Target, a C2 domain-containing protein from Pentapetalae: MAYELEVTLSSAKDLKNINWRYGPIRPYIVVWIDPNHKVTSRVDDEGDTSPEWNQSLIVPLVHPIEEATLFIDVVHYSSPDEDTKPLIGSAKVDLCDIVDDVGIGARVTRSLKLKRPSGRPHGKLELEIMVRDHRYRGPEPYPTPQHVEYNAPPYPYGQPAPYGEKEERVRRNGDGVGNRCSSRGGGWYSIS

Starting design, a 64-residue minibinder: SELKKKIKKRLEKEVDIIDDSIKKIAKELKKITGGKYAKIINYIAKYLEDLADMYYKKQVKKLQ

In silico complex, binder last:
Amino acid sequence: MAYELEVTLSSAKDLKNINWRYGPIRPYIVVWIDPNHKVTSRVDDEGDTSPEWNQSLIVPLVHPIEEATLFIDVVHYSSPDEDTKPLIGSAKVDLCDIVDDVGIGARVTRSLKLKRPSGRPHGKLELEIMVRDHRYRGPEPYPTPQHVEYNAPPYPYGQPAPYGEKEERVRRNGDGVGNRCSSRGGGWYSIS
Amino acid sequence: SELKKKIKKRLEKEVDIIDDSIKKIAKELKKITGGKYAKIINYIAKYLEDLADMYYKKQVKKLQ
């Protein structure tokens, strides 16, 4: 069974300017389910702490939906002269929460609280999420072009260890308390 | 527990205030010194921000 996740990155607000010693931040997004298949957005060079991407990314779903978590990093694209730690904030979404809410094939909007590497909350990310069968992309309406995730490979993205503590990537408080599709009977996507 | 959540939220706000104070002091020191010592002021501010992060993590670990 081959599923994929469409993540539409709208914007963020109230990001921490972790680059305040040198200038504004230049944020981009890294999303993944499997750490070996990370997908990157374009860099926003204009919004500083309130960036807009308005970009859709396709994230492979190689795990069972009920076990899958979408990880999201907001990262500063630093120049070589900056000694700024690049990780601005992180969030995660359990896909069972998406399927429980709207099911497979439907879009849902989320406003995610971001956590700094220390674990302190700061900023919010606005996005849409849809779990779908990748064979069922279907024809899009002609005036709605698809954006692909492969055209935003920011440098020096992909070094999570310089972002601070790896142990800081925990579930959001309160959002992760519920069951992970455990109340669903039968089927891989939960019947709720 | 509910008490642990309240303590953690208070700690988050206190450390955020420390971060804001570090930034404000660093910016004011750069202004007063006409930018002459910006490099060392930035270094000290970064060091203090790292200490505040370490303090927060240590205090959170004690709540566990």

All structures and outcomes below were computed, with each comparison resting on a predicted interface and none on an experiment.

## Round 1: K23->A and Y56->E

The starting design served as the first template, the running best against which a variant was compared. Its K23, in helix 1, lay against target W20, and its Y56, in helix 2, against target S118 and R120. With both replaced, the variant scored far below the template. It could not be placed reliably on the target. Removing two large side chains probably cost too much contact surface, although their separate effects were unknown.

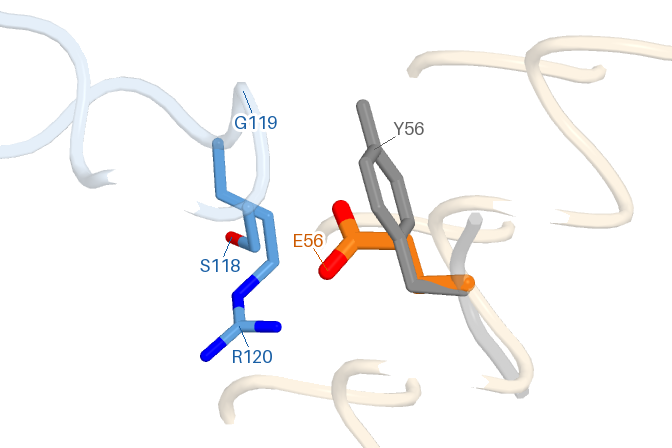
Y56->E near target S118, G119 and R120, with the variant laid onto the earlier pose (old side chain gray, new one orange, target residues blue). Each close-up shows one of several predicted models, with close polar atoms joined by dashes; the text counts only contacts that most of the models share.

## Round 2: V15->S

Binder V15, in helix 1, rested against target R120. The serine variant scored about level with the template and was not kept. S15 still touched the arginine and also formed a backbone hydrogen bond to it, suggesting that a small polar residue could serve here as well as a small hydrophobic one.

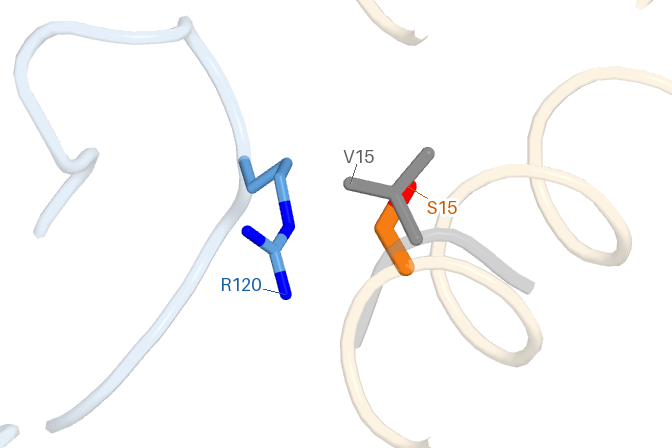
V15->S beside target R120.

## Round 3: A52->T

A52, in the binder's second helix, had no consistent contact with the target. Threonine scored above the template and was carried forward. T52 only grazed target R120, but binder V15 gained a backbone hydrogen bond to that arginine, while binder Y56 lost contact with target S118. The slightly larger side chain may have helped to seat R120 between the helices. The hydrogen bond alone was an unlikely explanation, since a similar one had brought no gain in round 2.

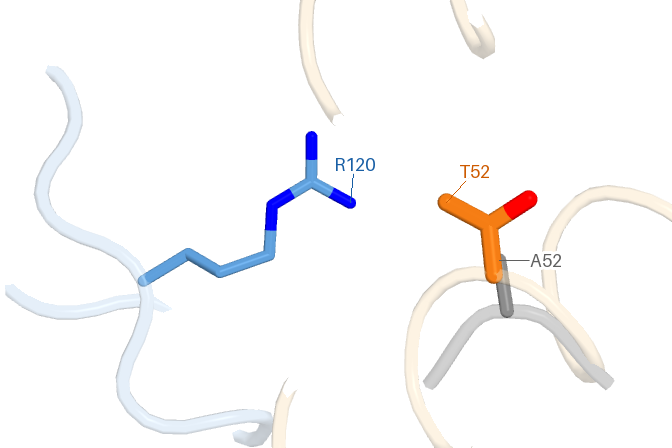
A52->T beside target R120.

## Round 4: V15->Q

Binder V15 now met target R120 through both packing and a backbone hydrogen bond. Glutamine in its place scored far below the template. Q15 retained both interactions, so the contacts did not explain the drop. Given that serine had been tolerated, the longer side chain may have been hard to accommodate.

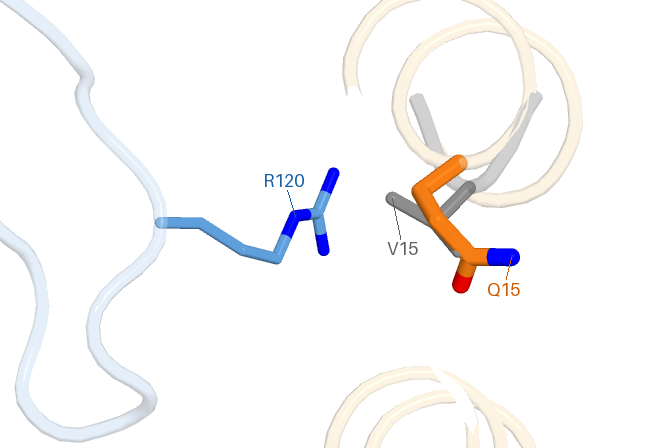
V15->Q beside target R120.

## Round 5: V15->E and E49->L

This round paired another replacement of binder V15, next to target R120, with one of E49 in helix 2, which lay against target W20 and hydrogen-bonded to it. The pair scored far below the template. No dependable binding pose emerged. Leucine could not supply the side-chain hydrogen bond of E49, and glutamate at 15 was about as long as the glutamine of round 4, so either substitution could have been responsible.

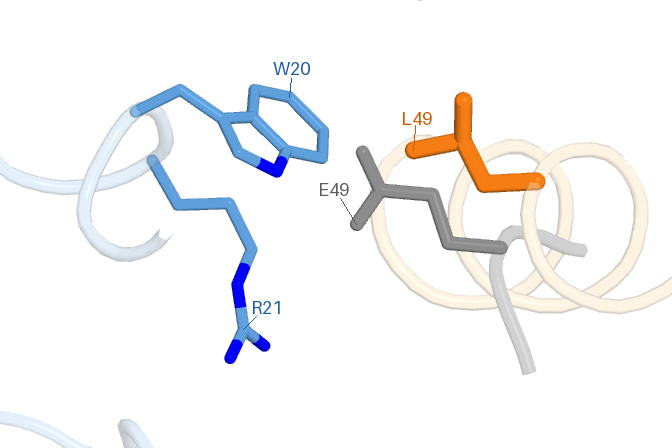
E49->L near target W20 and R21.

## Round 6: K46->N

Binder K46, in helix 2, sat against target R21. Asparagine scored about the same as lysine, and the template stood. N46 kept the contact with R21, which implied that neither the length nor the positive charge of lysine was needed here.

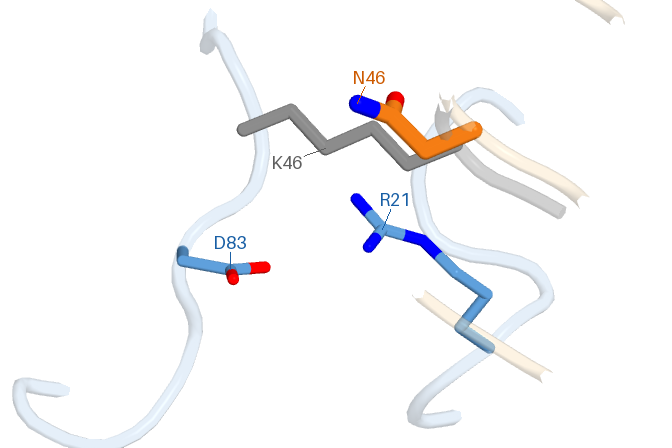
K46->N near target R21 and D83.

## Round 7: V15->I and N42->Q

Each substitution added one carbon to a binder side chain: V15 bordered target R120, and N42, in helix 2, touched target R21. Together they scored far below the template. The placement of the binder became uncertain, leaving no contacts to interpret. Crowding at position 15 would agree with round 4, but an effect of Q42 could not be excluded.

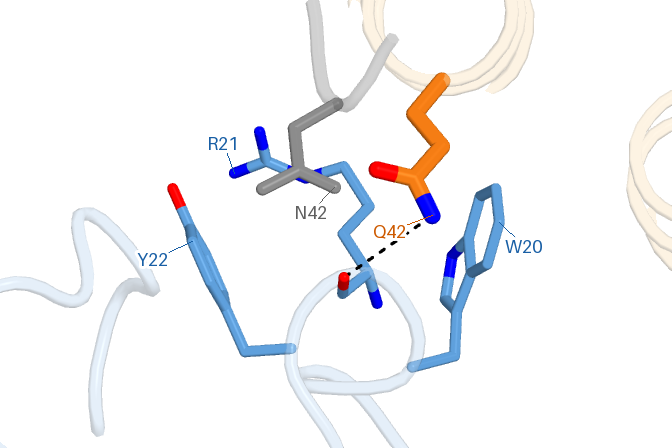
N42->Q near target W20, R21 and Y22.

## Round 8: K46->L and K57->Q

Two lysines in binder helix 2 were replaced, K46 against target R21 and K57 against target S118. The variant scored above the template and succeeded it. L46 only brushed R21, whereas Q57 stayed against S118 and formed a hydrogen bond to its backbone. That bond may have helped, as may the removal of two positive charges facing arginine-rich loops. Uncharged asparagine at 46 had made no difference earlier, but neither of the present substitutions was tested alone.

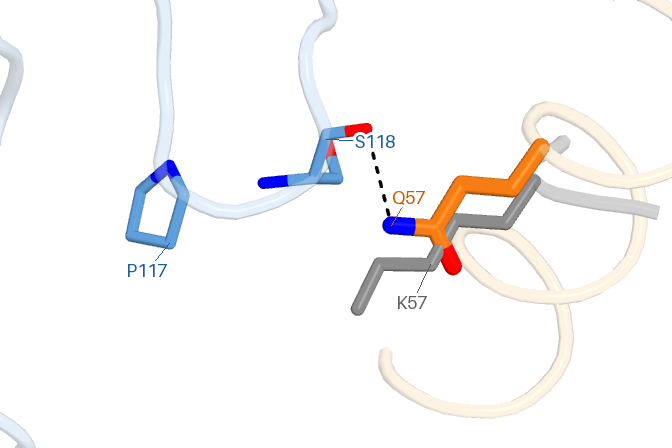
K57->Q near target P117 and S118.

## Round 9: K23->E

Binder K23 lay along target W20, and this substitution reversed its charge. Glutamate scored above the template and was retained. E23 preserved the packing on W20 and formed a salt bridge with target K16. Elsewhere in the binder, L46 gained contact with W20, D19 gave up its own bridge to K16, and Q57 no longer packed against target S118. Glutamate probably suited the site because its methylene groups could cover the tryptophan while its carboxylate turned a likely repulsion from K16 into an attraction.

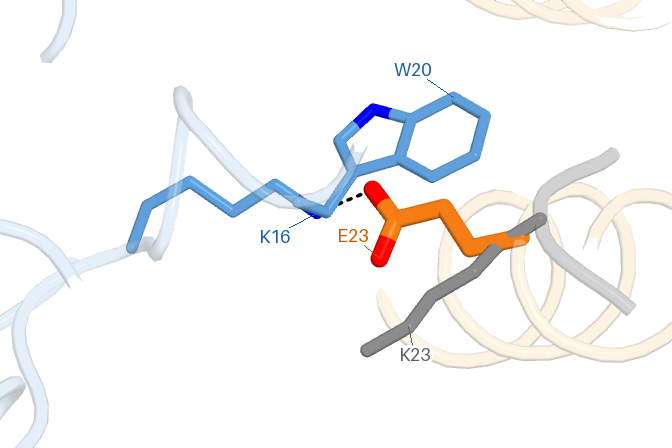
K23->E near target K16 and W20.

## Round 10: E23->K and T52->A

Two binder positions were returned to their starting residues: E23, which engaged target K16 and W20, and T52, at the edge of target R120. This combination scored far below the template. The binder shifted, with K23 touching W20 but forming no salt bridge and A52 making no lasting contact. The backbone hydrogen bond from V15 to R120 and the packing of L46 on W20 both disappeared. Binder D50 paired with target K85 and Q57 again packed on target S118, apparently without compensating. The result agreed with rounds 3 and 9, though it did not apportion the loss.

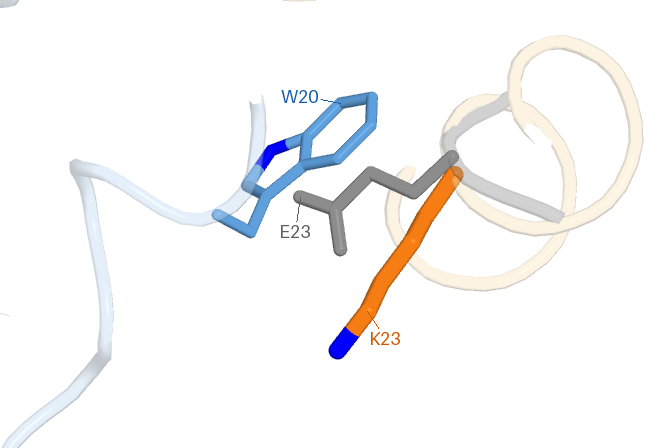
E23->K beside target W20, with the old binder laid onto the new pose.

## Round 11: Y56->Q

In the template, binder Y56 leaned on target R120. The glutamine variant scored far below it. Q56 made no persistent contact, and the binder moved: E12 left target P121, and V15 lost both of its interactions with R120, while D53 acquired a salt bridge with target K85. An aromatic ring offers a broad surface for an arginine to lie against, and losing it probably loosened this whole end of the interface.

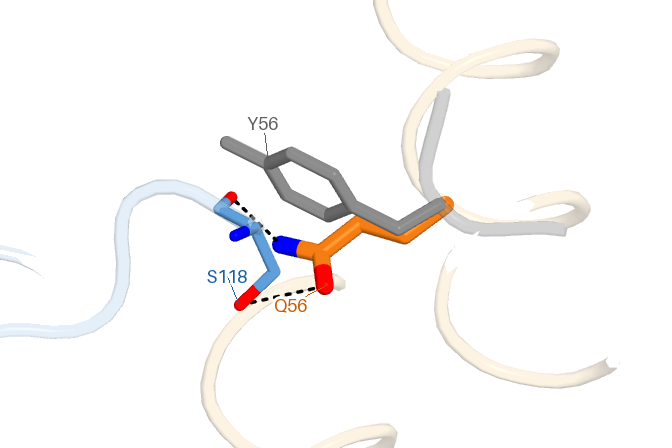
Y56->Q near target S118, with the old binder laid onto the new pose.

## Round 12: D20->L and A45->V

Binder D20, in helix 1, was in marginal contact with target K16, and A45, in helix 2, sat against target W20. The double substitution scored below the template. L20 had no stable target contact, and V45 still touched W20, but binder L46 no longer did. The branched valine may have crowded the tryptophan, or the loss of an acid near K16 may have mattered, and the round could not distinguish the two.

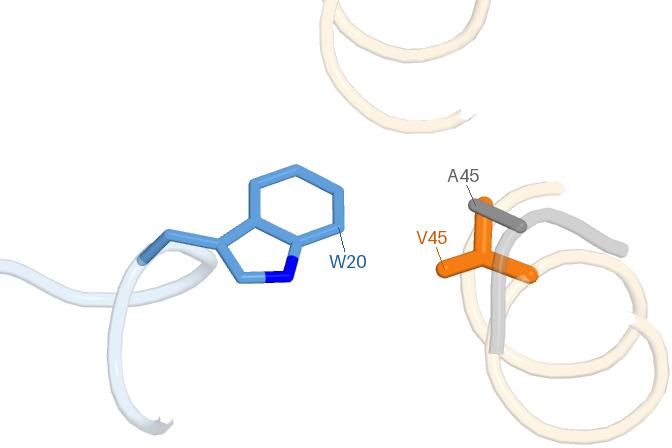
A45->V beside target W20.

## Round 13: A26->L

A26, in binder helix 1, also contacted target W20. Changing it to leucine produced a variant that scored below the template. L26 touched the tryptophan, while binder L46 again lost contact with it. The likely reading was that alanine left room for the indole ring and that extra hydrophobic bulk disturbed its fit.

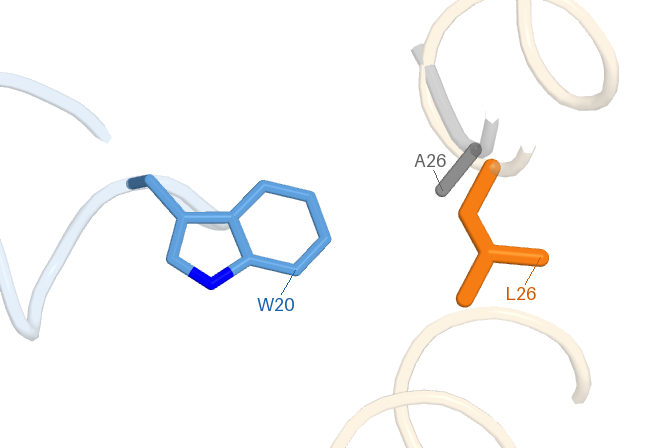
A26->L beside target W20.

## Round 14: E12->D

Binder E12, in helix 1, rested on target P121. Aspartate scored on a par with the template and was not adopted. D12 maintained the proline contact, so the exact length of the acidic side chain seemed unimportant.

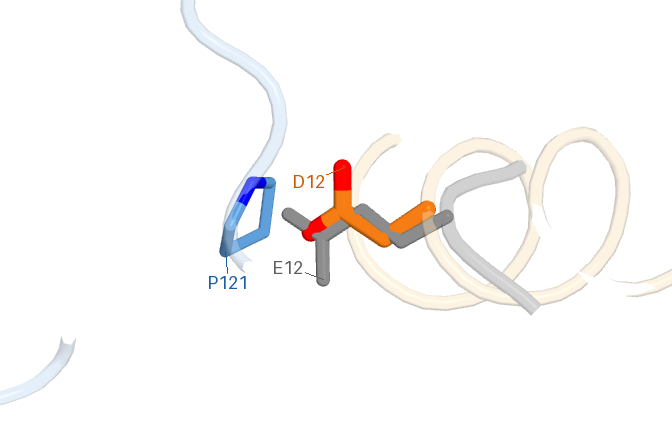
E12->D beside target P121.

## Round 15: Y56->N

Binder Y56, which packed against target R120, was here exchanged for asparagine. The variant scored far below the template. N56 had no regular contact with the target, and the binder adopted a different pose. As with glutamine, and perhaps the glutamate of round 1, a smaller polar side chain appeared unable to replace the ring.

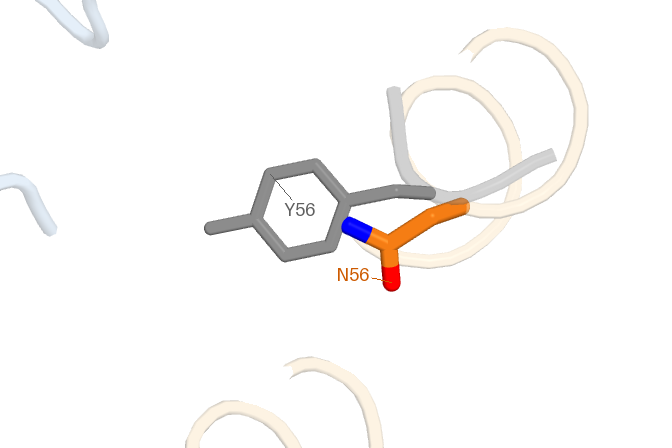
Y56->N, with the old binder laid onto the new pose and no target residue near enough to be drawn.

## Round 16: D53->N

Binder D53, in helix 2, touched target S118 and formed a salt bridge with target R120. Its neutral counterpart scored about even with the template, which remained unchanged. N53 kept the S118 contact and hydrogen-bonded to R120, suggesting that a polar partner sufficed where binder D16 and D19 already supplied negative charge. Binder L46 lost contact with target W20 at no evident cost, so that loss alone probably did not explain rounds 12 and 13.

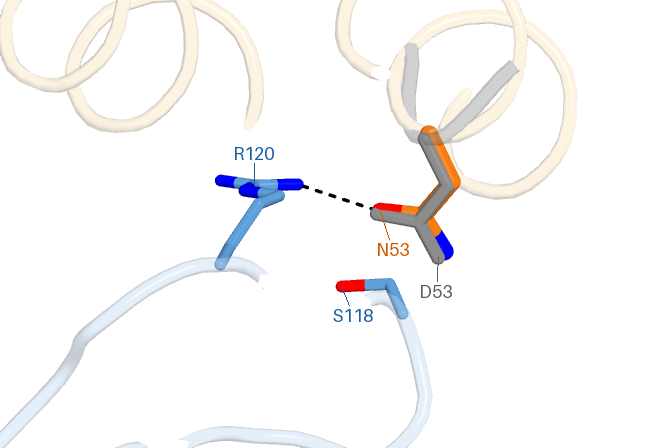
D53->N near target S118 and R120.

## Final design

The best design was the template from round 9, carrying K23->E, K46->L, A52->T and K57->Q. It scored far above the starting design, and its interface was predicted with confidence.

Final sequence: SELKKKIKKRLEKEVDIIDDSIEKIAKELKKITGGKYAKIINYIALYLEDLTDMYYQKQVKKLQ

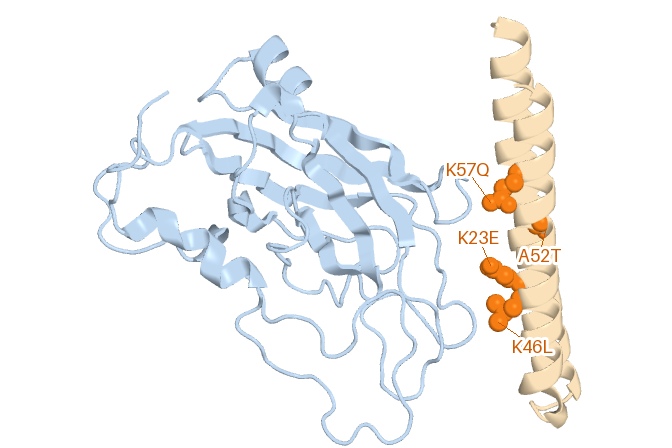
The whole final complex, with the target pale blue, the binder pale orange and the side chains that differ from the start as orange spheres.

The predictions favored a binder that gripped two loop regions of the target. Around target R120, they favored tyrosine at binder position 56, threonine over alanine at 52, and a small residue, valine or serine, at 15. Binder D16 and D19 formed salt bridges with R120, and D19 also with target R116, although neither was varied. Position 53 accepted aspartate or asparagine, and position 12 accepted either acid against target P121. Glutamine at 57, bonded to the backbone of target S118, was favored jointly with leucine at 46.

Around target W20, the predictions favored glutamate at binder position 23, where it also reached target K16, and alanine at 26. Binder A45, the hydrogen-bonding E49, and N42 beside target R21 also lined this region, and each had been changed only within pairs that scored lower. The clearest things to avoid for predicted binding were smaller polar replacements for Y56, glutamine and possibly other larger residues at 15, lysine at 23, and added bulk at 26.